Binder design against an antibiotic biosynthesis monooxygenase

The target is an antibiotic biosynthesis monooxygenase from an Acidobacteriota bacterium.

Target sequence: MIARVWTARARPDGADAYAAHFNDHVLPALEAVDGYQGATLLRRARGESTELVVISWWISEEAIRGFAGDDFERAVVADEARRVLTSFDDTVRHYEVCGRSRLLVAGR

Starting minibinder sequence: GKEEAKKELEEFIKKLKKNPGDDREKLKDLIKYLENLEEEFDELFGKPREKIKEAIEELDKLRDKIKKYSKYRIGFLYLIYVIKKALKSQ

The predicted pose of the binder on its target:
């Protein structure tokens, strides 16, 4: 299993707008991709800037290439996200998952 | 539902057509396909189960064509999700 980690920044209102975009469009879109295992959005406010981190989990590099293309270290960023972010990473980091617990699902 | 899926299809086509000419030229086959789908959209929901399955398979094949246009990738995957959800719920 591979974790794909992407970081961006926004003003507080932009962070709220990105969270709506993530929950309403990005999460449903990812369900259409083979080998996708889940995703989460994290935020950390620091004054006028909020850090955003998206983590997604994938069964393999091949699955990630099916989503992101052969140059899979490049970020996939929608126009809607670009409009509300002050900055974002053009590349993403990939990590081998070497240990985990089960994540709780909402409503369990 | 069907009405939400149709709206998302219309809005996605509009977005693709607003791009600079170079992007429009590279995407013209996708745009033409989506415009044809839009014209037939209401009729698709009345078709036999086998025809609906074929439409879903064609949408999945188009997924590979959008792969190289990363800024449209999320929007296109979302569109496929909404259309599939509407087709499966009838």
């Amino acid at each position: 299993m591979i974790a794909r980690v992407w970081t961006a920044r926004a003003r507080p209102d932009g962070a709220d707008a990105y969270a709506a975009h993530f929950n309403d469009h990005v999460l449903p879109a990812l369900e259409a991709v083979d080998g996708y295992q889940g995703a989460t959005l994290l935020r950390r406010a620091r004054g006028e800037s909020t850090e955003l981190v998206v983590i997604s989990w994938w069964i393999s590099e091949e699955a990630i290439r099916g989503f992101a293309g052969d140059d899979f270290e490049r970020a996939v960023v929608a126009d809607e996200a670009r409009r509300v972010l002050t900055s974002f990473d053009d590349t993403v980091r990939h990590y081998e998952v070497c240990g985990r617990s089960r994540l709780l699902v909402a409503g369990r | 539902g069907k009405e939400e899926a149709k709206k998302e299809l219309e809005e996605f086509i509009k977005k693709l057509k607003k791009n600079p000419g170079d992007d429009r030229e590279k995407l013209k086959d996708l745009i033409k396909y989506l415009e044809n789908l839009e014209e037939e959209f209401d009729e698709l929901f009345g078709k036999p189960r086998e025809k609906i399955k074929e439409a879903i398979e064609e949408l999945d094949k188009l997924r590979d064509k959008i792969k190289k246009y990363s800024k449209y990738r999320i929007g296109f995957l979302y569109l496929i999700y909404v259309i599939k959800k509407a087709l499966k719920s009838q």

Every structure and outcome here is a computed prediction, and none is a laboratory measurement.

1. Problem: Each variant mutates the template, the best binder so far, which at first is the starting design. In which direction does glutamate in place of Lys68, in a binder loop, push predicted binding? Solution: Nowhere; it stays about level. Neither side chain keeps a steady contact with the target, which probably explains why reversing the charge matters so little. The template keeps Lys68.

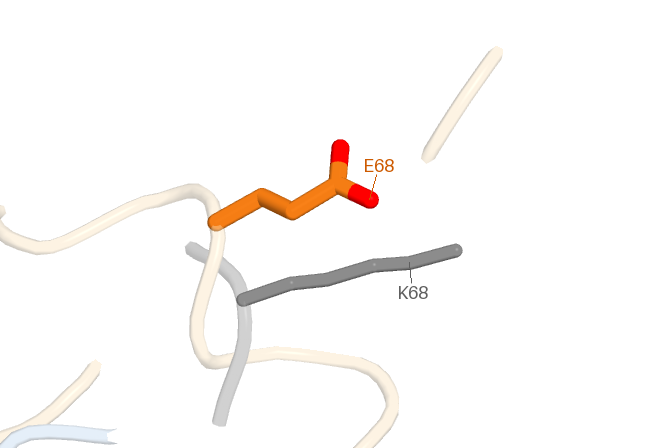
Glutamate in place of Lys68, with no target residue close enough to draw; close-ups show the old side chain in gray, the new in orange and target residues in blue. Throughout, dashed lines are the polar contacts of just the one model drawn; the text follows the consensus of the predictions, so the two can differ.

2. Problem: Would serine in place of Arg73, in the binder's fourth helix, hurt binding? Solution: Yes, it is predicted to hurt. The arginine hydrogen-bonds to the backbone of the target's Gly66 and Phe67 and rests against Phe67 and Val76. Serine is probably too short to do either job, and the variant cannot be placed reliably on the target. Arg73 stays.

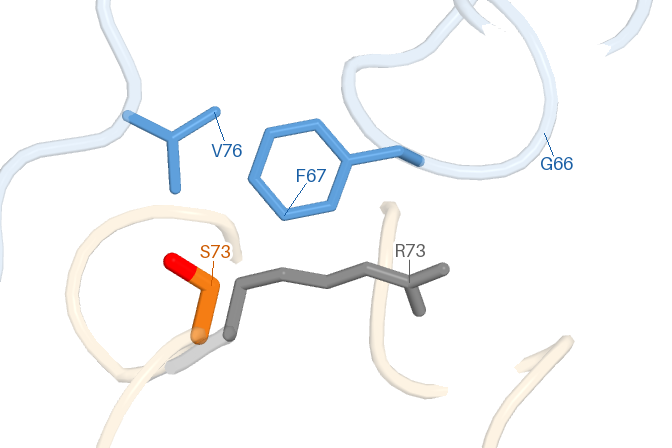
Serine in place of Arg73, overlaid on the template's pose, with target Gly66, Phe67 and Val76.

3. Problem: Do phenylalanine in place of Ser70 and aspartate in place of Arg73, both in the fourth helix, leave binding better or worse than the template's? Solution: Worse, by prediction, with no dependable binding position. Ser70 only grazes the target's Ala75, Val76 and Val77. Aspartate cannot donate arginine's hydrogen bonds, which may be enough to explain the decline, so the phenylalanine's own effect is unknown. Neither mutation is kept.

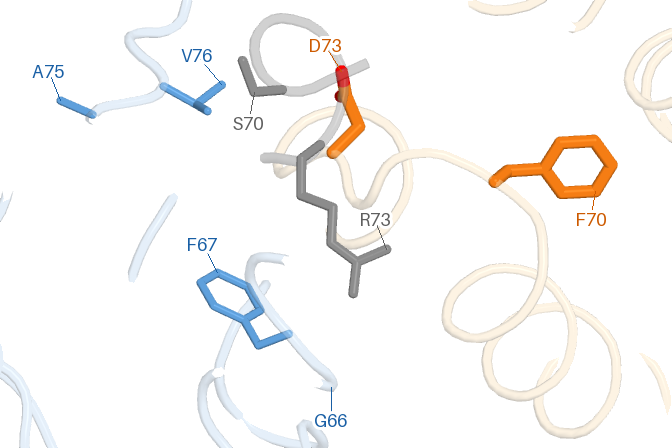
Phenylalanine in place of Ser70 and aspartate in place of Arg73, with target Gly66, Phe67, Ala75 and Val76.

4. Problem: Which way do glycine in place of Lys71 and isoleucine in place of Leu77, both in the fourth helix, move binding? Solution: Downward, in the model, and the complex becomes uncertain. Leu77 sits on a hydrophobic patch made of the target's Ala29, Val33 and Phe67, while Lys71 merely brushes target Val77, Ala78, Asp79 and Arg82. Isoleucine branches nearer the backbone and may fit the patch poorly, or glycine may loosen the helix. Both are dropped.

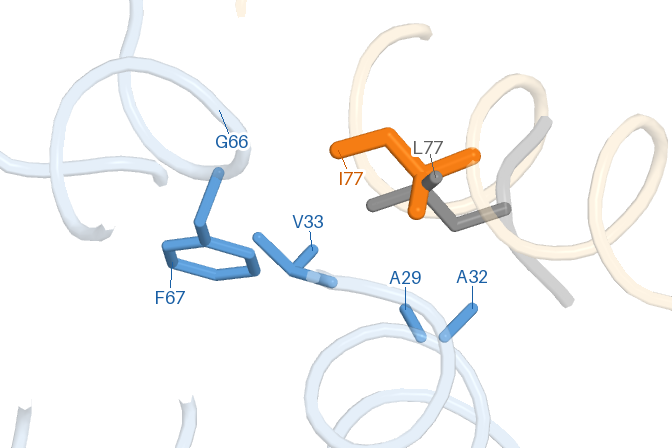
Isoleucine in place of Leu77, with target Ala29, Ala32, Val33, Gly66 and Phe67.

5. Problem: Would alanine in place of Arg63, in the third helix, and glutamate in place of Arg73 weaken binding? Solution: Yes, weaker binding is expected, and no clear arrangement emerges. Arg63 hydrogen-bonds to the backbone of the target's Ala32, so the pair removes two side chains that grip target backbone. Glutamate is longer than aspartate but no better as a donor. Since losing Arg73 alone is already costly, Arg63's share is unclear. Both arginines stay.

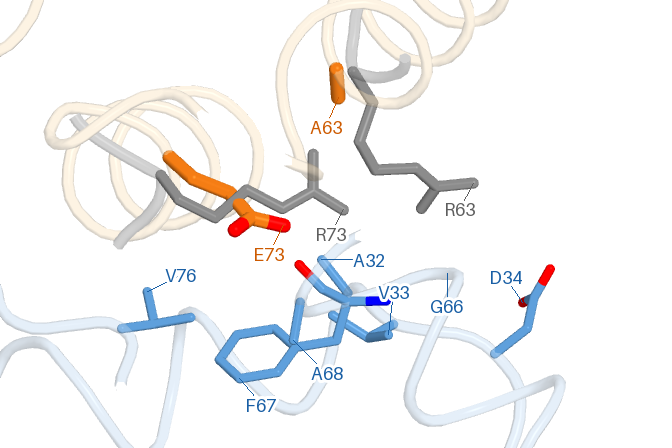
Alanine in place of Arg63 and glutamate in place of Arg73, overlaid on the template's pose, with target Ala32, Gly66, Phe67 and Val76.

6. Problem: Is binding better or worse with arginine in place of Lys15, in the first helix? Solution: Neither; predicted binding looks about equal. Both residues form a salt bridge with the target's Glu80, and one long, positive side chain seems to serve as well as the other. The template keeps lysine.

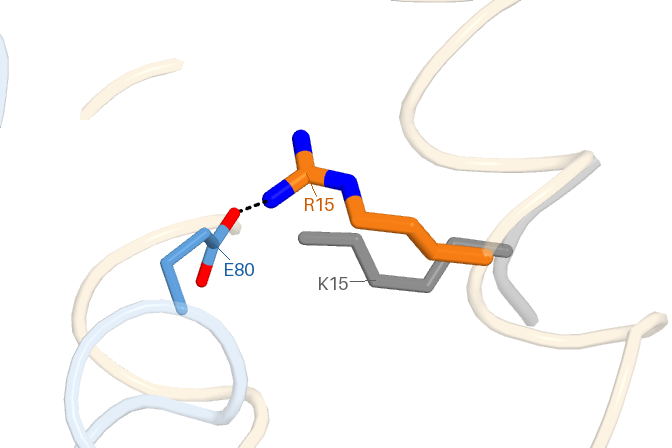
Arginine in place of Lys15, with target Glu80.

7. Problem: In which direction do phenylalanine in place of Tyr78 and valine in place of Tyr81, both in the fourth helix, push binding? Solution: Nowhere much, as computed. Phe78 lies against the target's His25 and Pro28 just as tyrosine does, suggesting that the hydroxyl is dispensable. Val81 trades the tyrosine's contact with target Pro28 for one with Ala32, so it still finds a nonpolar partner. The template is unchanged.

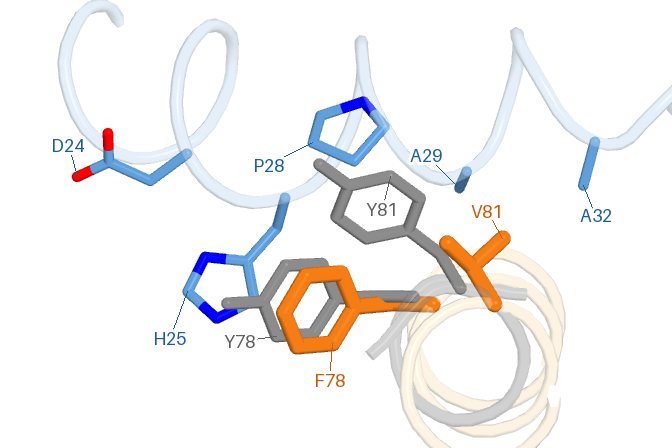
Phenylalanine in place of Tyr78 and valine in place of Tyr81, with target His25, Pro28 and Ala32.

8. Problem: Would alanine in place of Lys67, in the loop before the fourth helix, and glutamate in place of Lys88, near that helix's end, hurt binding? Solution: No, the prediction shows no real effect. Lys67 leans on the target's Gly66 and Gly69, whereas alanine just skims Gly69. Position 88 has no lasting contact either way. The salt bridge from binder Lys15 to target Glu80 also disappears, so it and the Lys67 contacts seem to be secondary. Neither mutation is adopted.

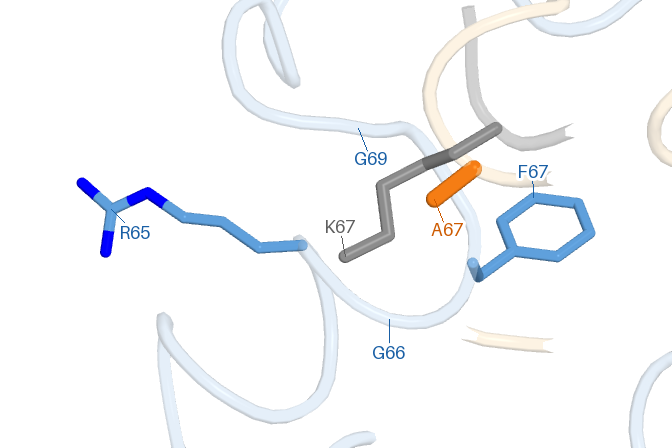
Alanine in place of Lys67, with target Arg65, Gly66, Phe67 and Gly69.

9. Problem: Do serine in place of Arg73 and isoleucine in place of Tyr78 leave binding better or worse? Solution: Worse, according to the model, which finds no convincing fit. The variant gives up both the arginine's hydrogen bonds and the ring lying on the target's His25 and Pro28. Ser73 is harmful alone, so this says little about isoleucine beyond its failure to compensate. The template stands.

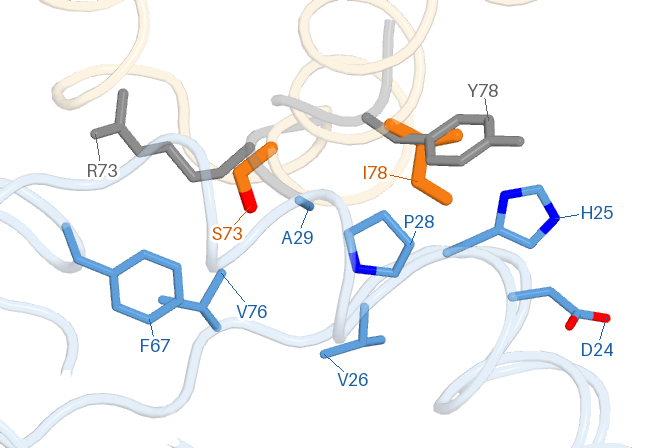
Serine in place of Arg73 and isoleucine in place of Tyr78, overlaid on the template's pose, with target His25, Pro28, Phe67 and Val76.

10. Problem: Which way do glutamine in place of Lys71 and aspartate in place of Tyr78 send binding? Solution: Downward, by prediction, leaving the binder's placement in doubt. Lys71 has only glancing contacts to lose. Aspartate, however, puts a short, charged group where a ring covers the target's His25 and Pro28, near the negative target Asp24. That makes it the likelier cause, though this variant cannot separate the two. The pair is discarded.

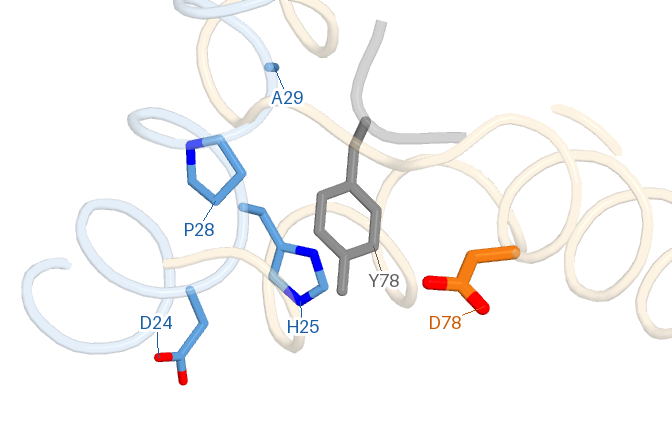
Aspartate in place of Tyr78, overlaid on the template's pose, with target Asp24, His25, Pro28 and Ala29.

11. Problem: Would lysine in place of Glu39, in the second helix, and phenylalanine in place of Leu77 hurt binding? Solution: No, they are predicted to help. Phe77 keeps leucine's contacts with the target's Ala29, Val33 and Phe67 and also reaches Ala32, as does binder Ile80 now. Meanwhile, Arg63 loses its hydrogen bond to target Ala32, and Lys67 leaves target Gly66. Position 39 has no steady contact before or after, so fuller coverage of the hydrophobic patch is a plausible explanation, although the ring is not tested alone. Both mutations enter the template.

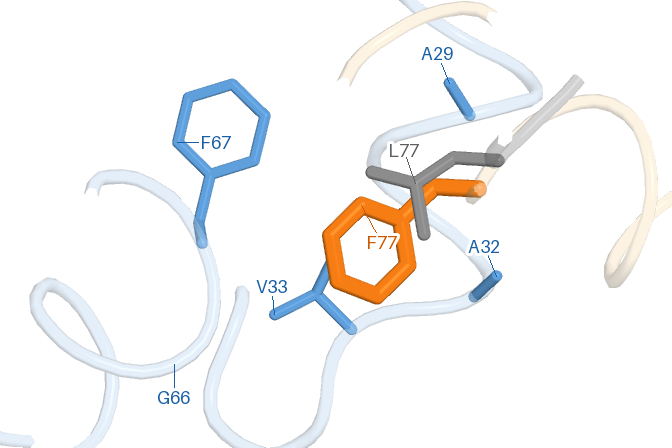
Phenylalanine in place of Leu77, with target Ala29, Ala32, Val33, Gly66 and Phe67.

12. Problem: Does asparagine in place of Tyr78 leave binding better or worse than the new template's? Solution: Much worse, as modelled, with no trustworthy position on the target. Asparagine is small and polar and probably cannot cover target His25 and Pro28. Since phenylalanine is tolerated here in variant 7, the broad ring appears to be what counts. Tyr78 stays.

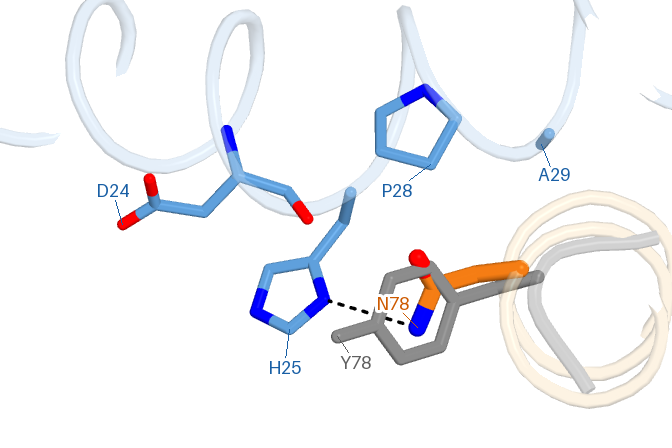
Asparagine in place of Tyr78, with target Asp24, His25, Pro28 and Ala29.

13. Problem: In which direction does tyrosine in place of Lys84, late in the fourth helix, push binding? Solution: Sharply downward, in the prediction, and the binder's placement is unresolved. Lys84 hardly meets the target, only grazing Ala32, so its contacts do not explain so large a drop. A stiff ring may crowd this edge of the interface. Lys84 stays.

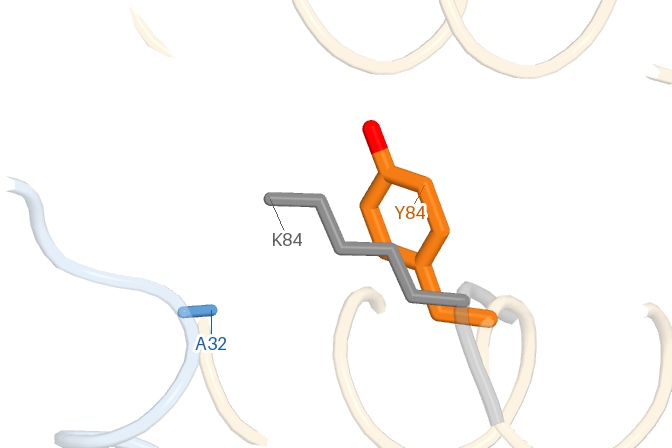
Tyrosine in place of Lys84, with target Ala32.

14. Problem: Would glutamine in place of Lys71, on its own, hurt binding? Solution: No, it is expected to help. In the current template Lys71 rests against the target's Asp79, and glutamine does the same, so the contacts leave the gain unexplained. The result does strengthen the suspicion that aspartate causes the decline in variant 10, though the template differs there. Gln71 is carried forward.

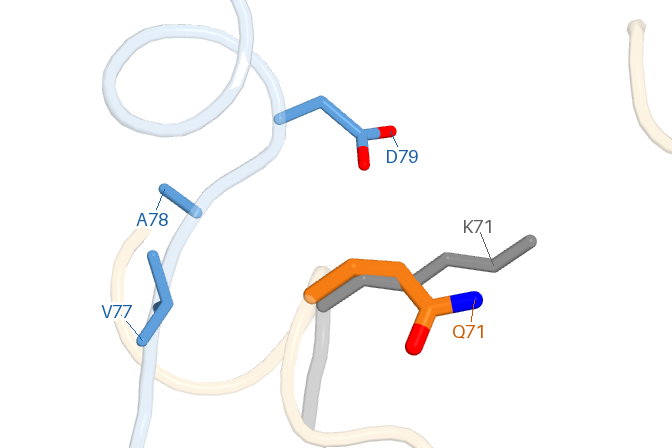
Glutamine in place of Lys71, with target Val77, Ala78 and Asp79.

15. Problem: Do valine in place of Gln71 and lysine in place of Ile74, both in the fourth helix, leave binding better or worse? Solution: Far worse, by prediction, with no credible binding arrangement. Ile74 nestles among the target's His25, Val26, Phe67, Val76 and Ala78, a largely nonpolar pocket where burying a charge should be costly. Valine also replaces the glutamine touching target Asp79 and is less suited to a helix, so it may contribute. Neither is kept.

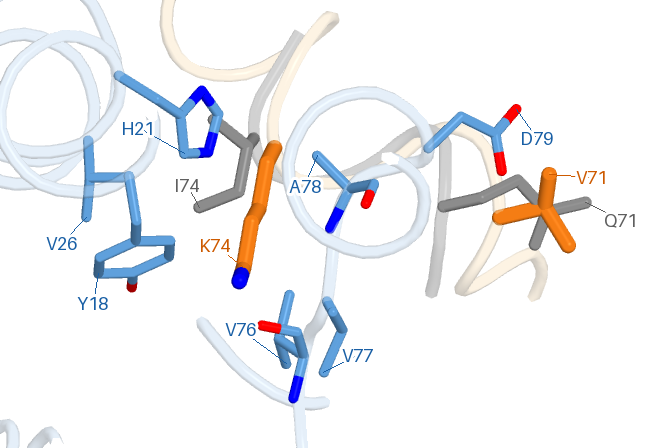
Valine in place of Gln71 and lysine in place of Ile74, overlaid on the template's pose, with target Val26, Val76, Ala78 and Asp79.

16. Problem: Which way do arginine in place of Gln71 and tyrosine in place of Ile80, also in the fourth helix, move binding? Solution: Steeply downward, as computed, and the complex is again poorly defined. Ile80 sits against the target's small Ala32, where tyrosine may be too bulky. Arginine might seem a natural partner for target Asp79, but positive lysine is already less favored here than glutamine. Either mutation could be responsible, and the template keeps Gln71 and Ile80.

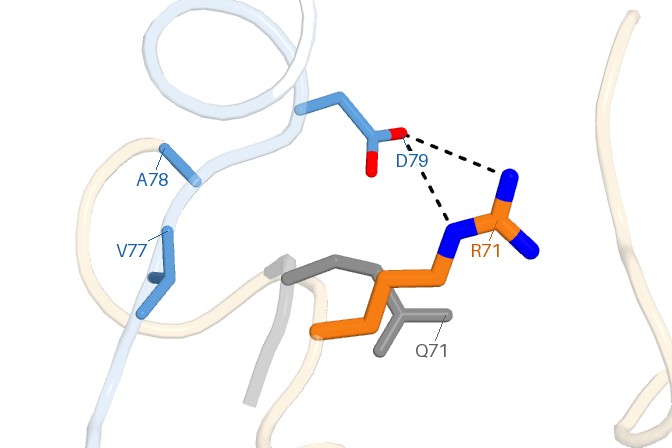
Arginine in place of Gln71, with target Val77, Ala78 and Asp79.

17. Problem: Would glycine in place of Lys67 and histidine in place of Ser70 hurt binding? Solution: No, they are predicted to help greatly. Where serine only skims the target, His70 hydrogen-bonds to the backbone of target Ala68 and lies against Arg74 and Val76. Binder Arg73 gains a hydrogen bond to Ala68's backbone too. Gly67 has no steady contact, giving up the salt bridge that Lys67 makes with target Asp70 in this template, and binder Ile74 loses touch with target Ala78. Histidine's polar ring may anchor the start of the helix, while glycine may let the loop adjust; their shares cannot be separated. Both join the template.

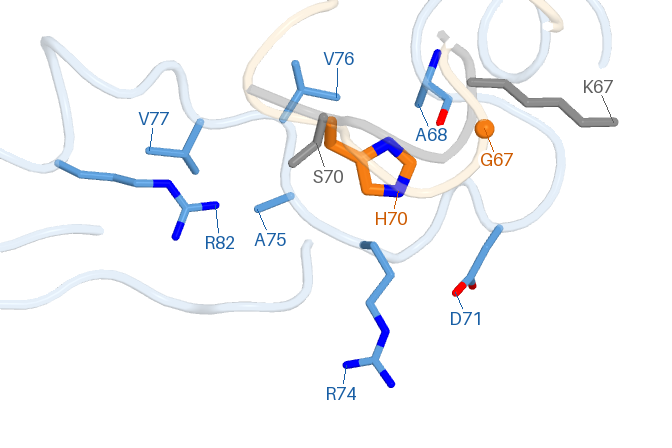
Glycine in place of Lys67 and histidine in place of Ser70, with target Ala68, Arg74, Ala75 and Val76.

18. Problem: Do leucine in place of Ile74 and leucine in place of Phe77 leave binding better or worse? Solution: Much worse, in the model. Leu74 keeps the target's Val26 and picks up Ala29 and Ala78, but loses His25, Phe67 and Val76. Leu77 touches the same target Ala29, Val33 and Phe67 as the larger ring does. Elsewhere, binder His70, Ile80 and Tyr81 lose contact with target Val76, Ala32 and Glu31, respectively. Both substitutions are hydrophobic, so shape and size probably matter, perhaps by changing how the helix sits. Neither is kept.

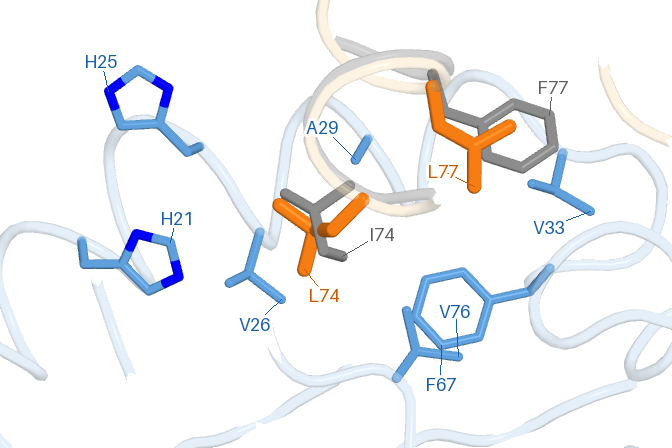
Leucine in place of both Ile74 and Phe77, with target His25, Val26, Ala29, Val33, Phe67 and Val76.

The best design overall is variant 17, which carries Lys39, Gly67, His70, Gln71 and Phe77. It is predicted to bind far better than the starting design, and its interface is modelled with confidence.

Final sequence: GKEEAKKELEEFIKKLKKNPGDDREKLKDLIKYLENLEKEFDELFGKPREKIKEAIEELDKLRDKIGKYHQYRIGFFYLIYVIKKALKSQ

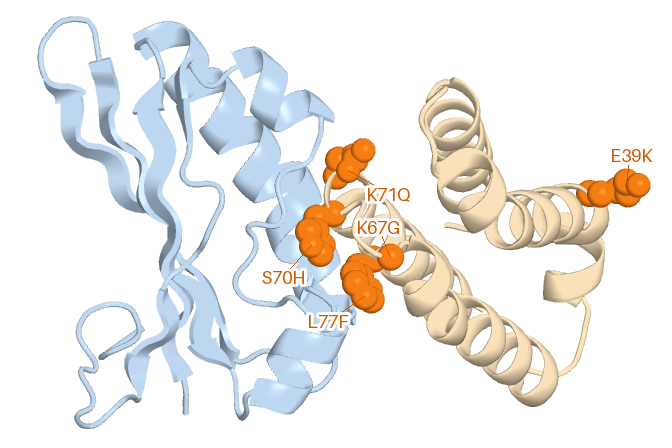
The whole final complex, with the target in pale blue, the binder in pale orange and side chains that differ from the start as orange spheres.

The predictions favor a binder whose fourth helix carries the interface, with a closely fitted nonpolar center. That means isoleucine at 74 against the target's His25, Val26, Phe67 and Val76, phenylalanine at 77 on target Ala29, Val33 and Phe67, and an aromatic ring at 78 over target His25 and Pro28. Binder Ile80 and Tyr81 extend this surface to target Ala32, Pro28 and Glu31, with valine apparently tolerated at 81.

Beside that center, the predictions favor side chains that donate hydrogen bonds to the target's backbone: Arg73 to target Phe67 and Ala68, and His70, introduced together with Gly67, to target Ala68. Glutamine is preferred at 71, next to target Asp79. Binder Arg63, now bonded to the backbone of target Gly66, and Lys15, paired with target Glu80, appear to play supporting roles.

The clearest things to avoid, by prediction, are losing Arg73, putting a small polar residue at 78 and placing tyrosine at 84. Paired mutations also argue, less directly, against a charge at 74, extra bulk at 80, isoleucine at 77 and leucines at both 74 and 77.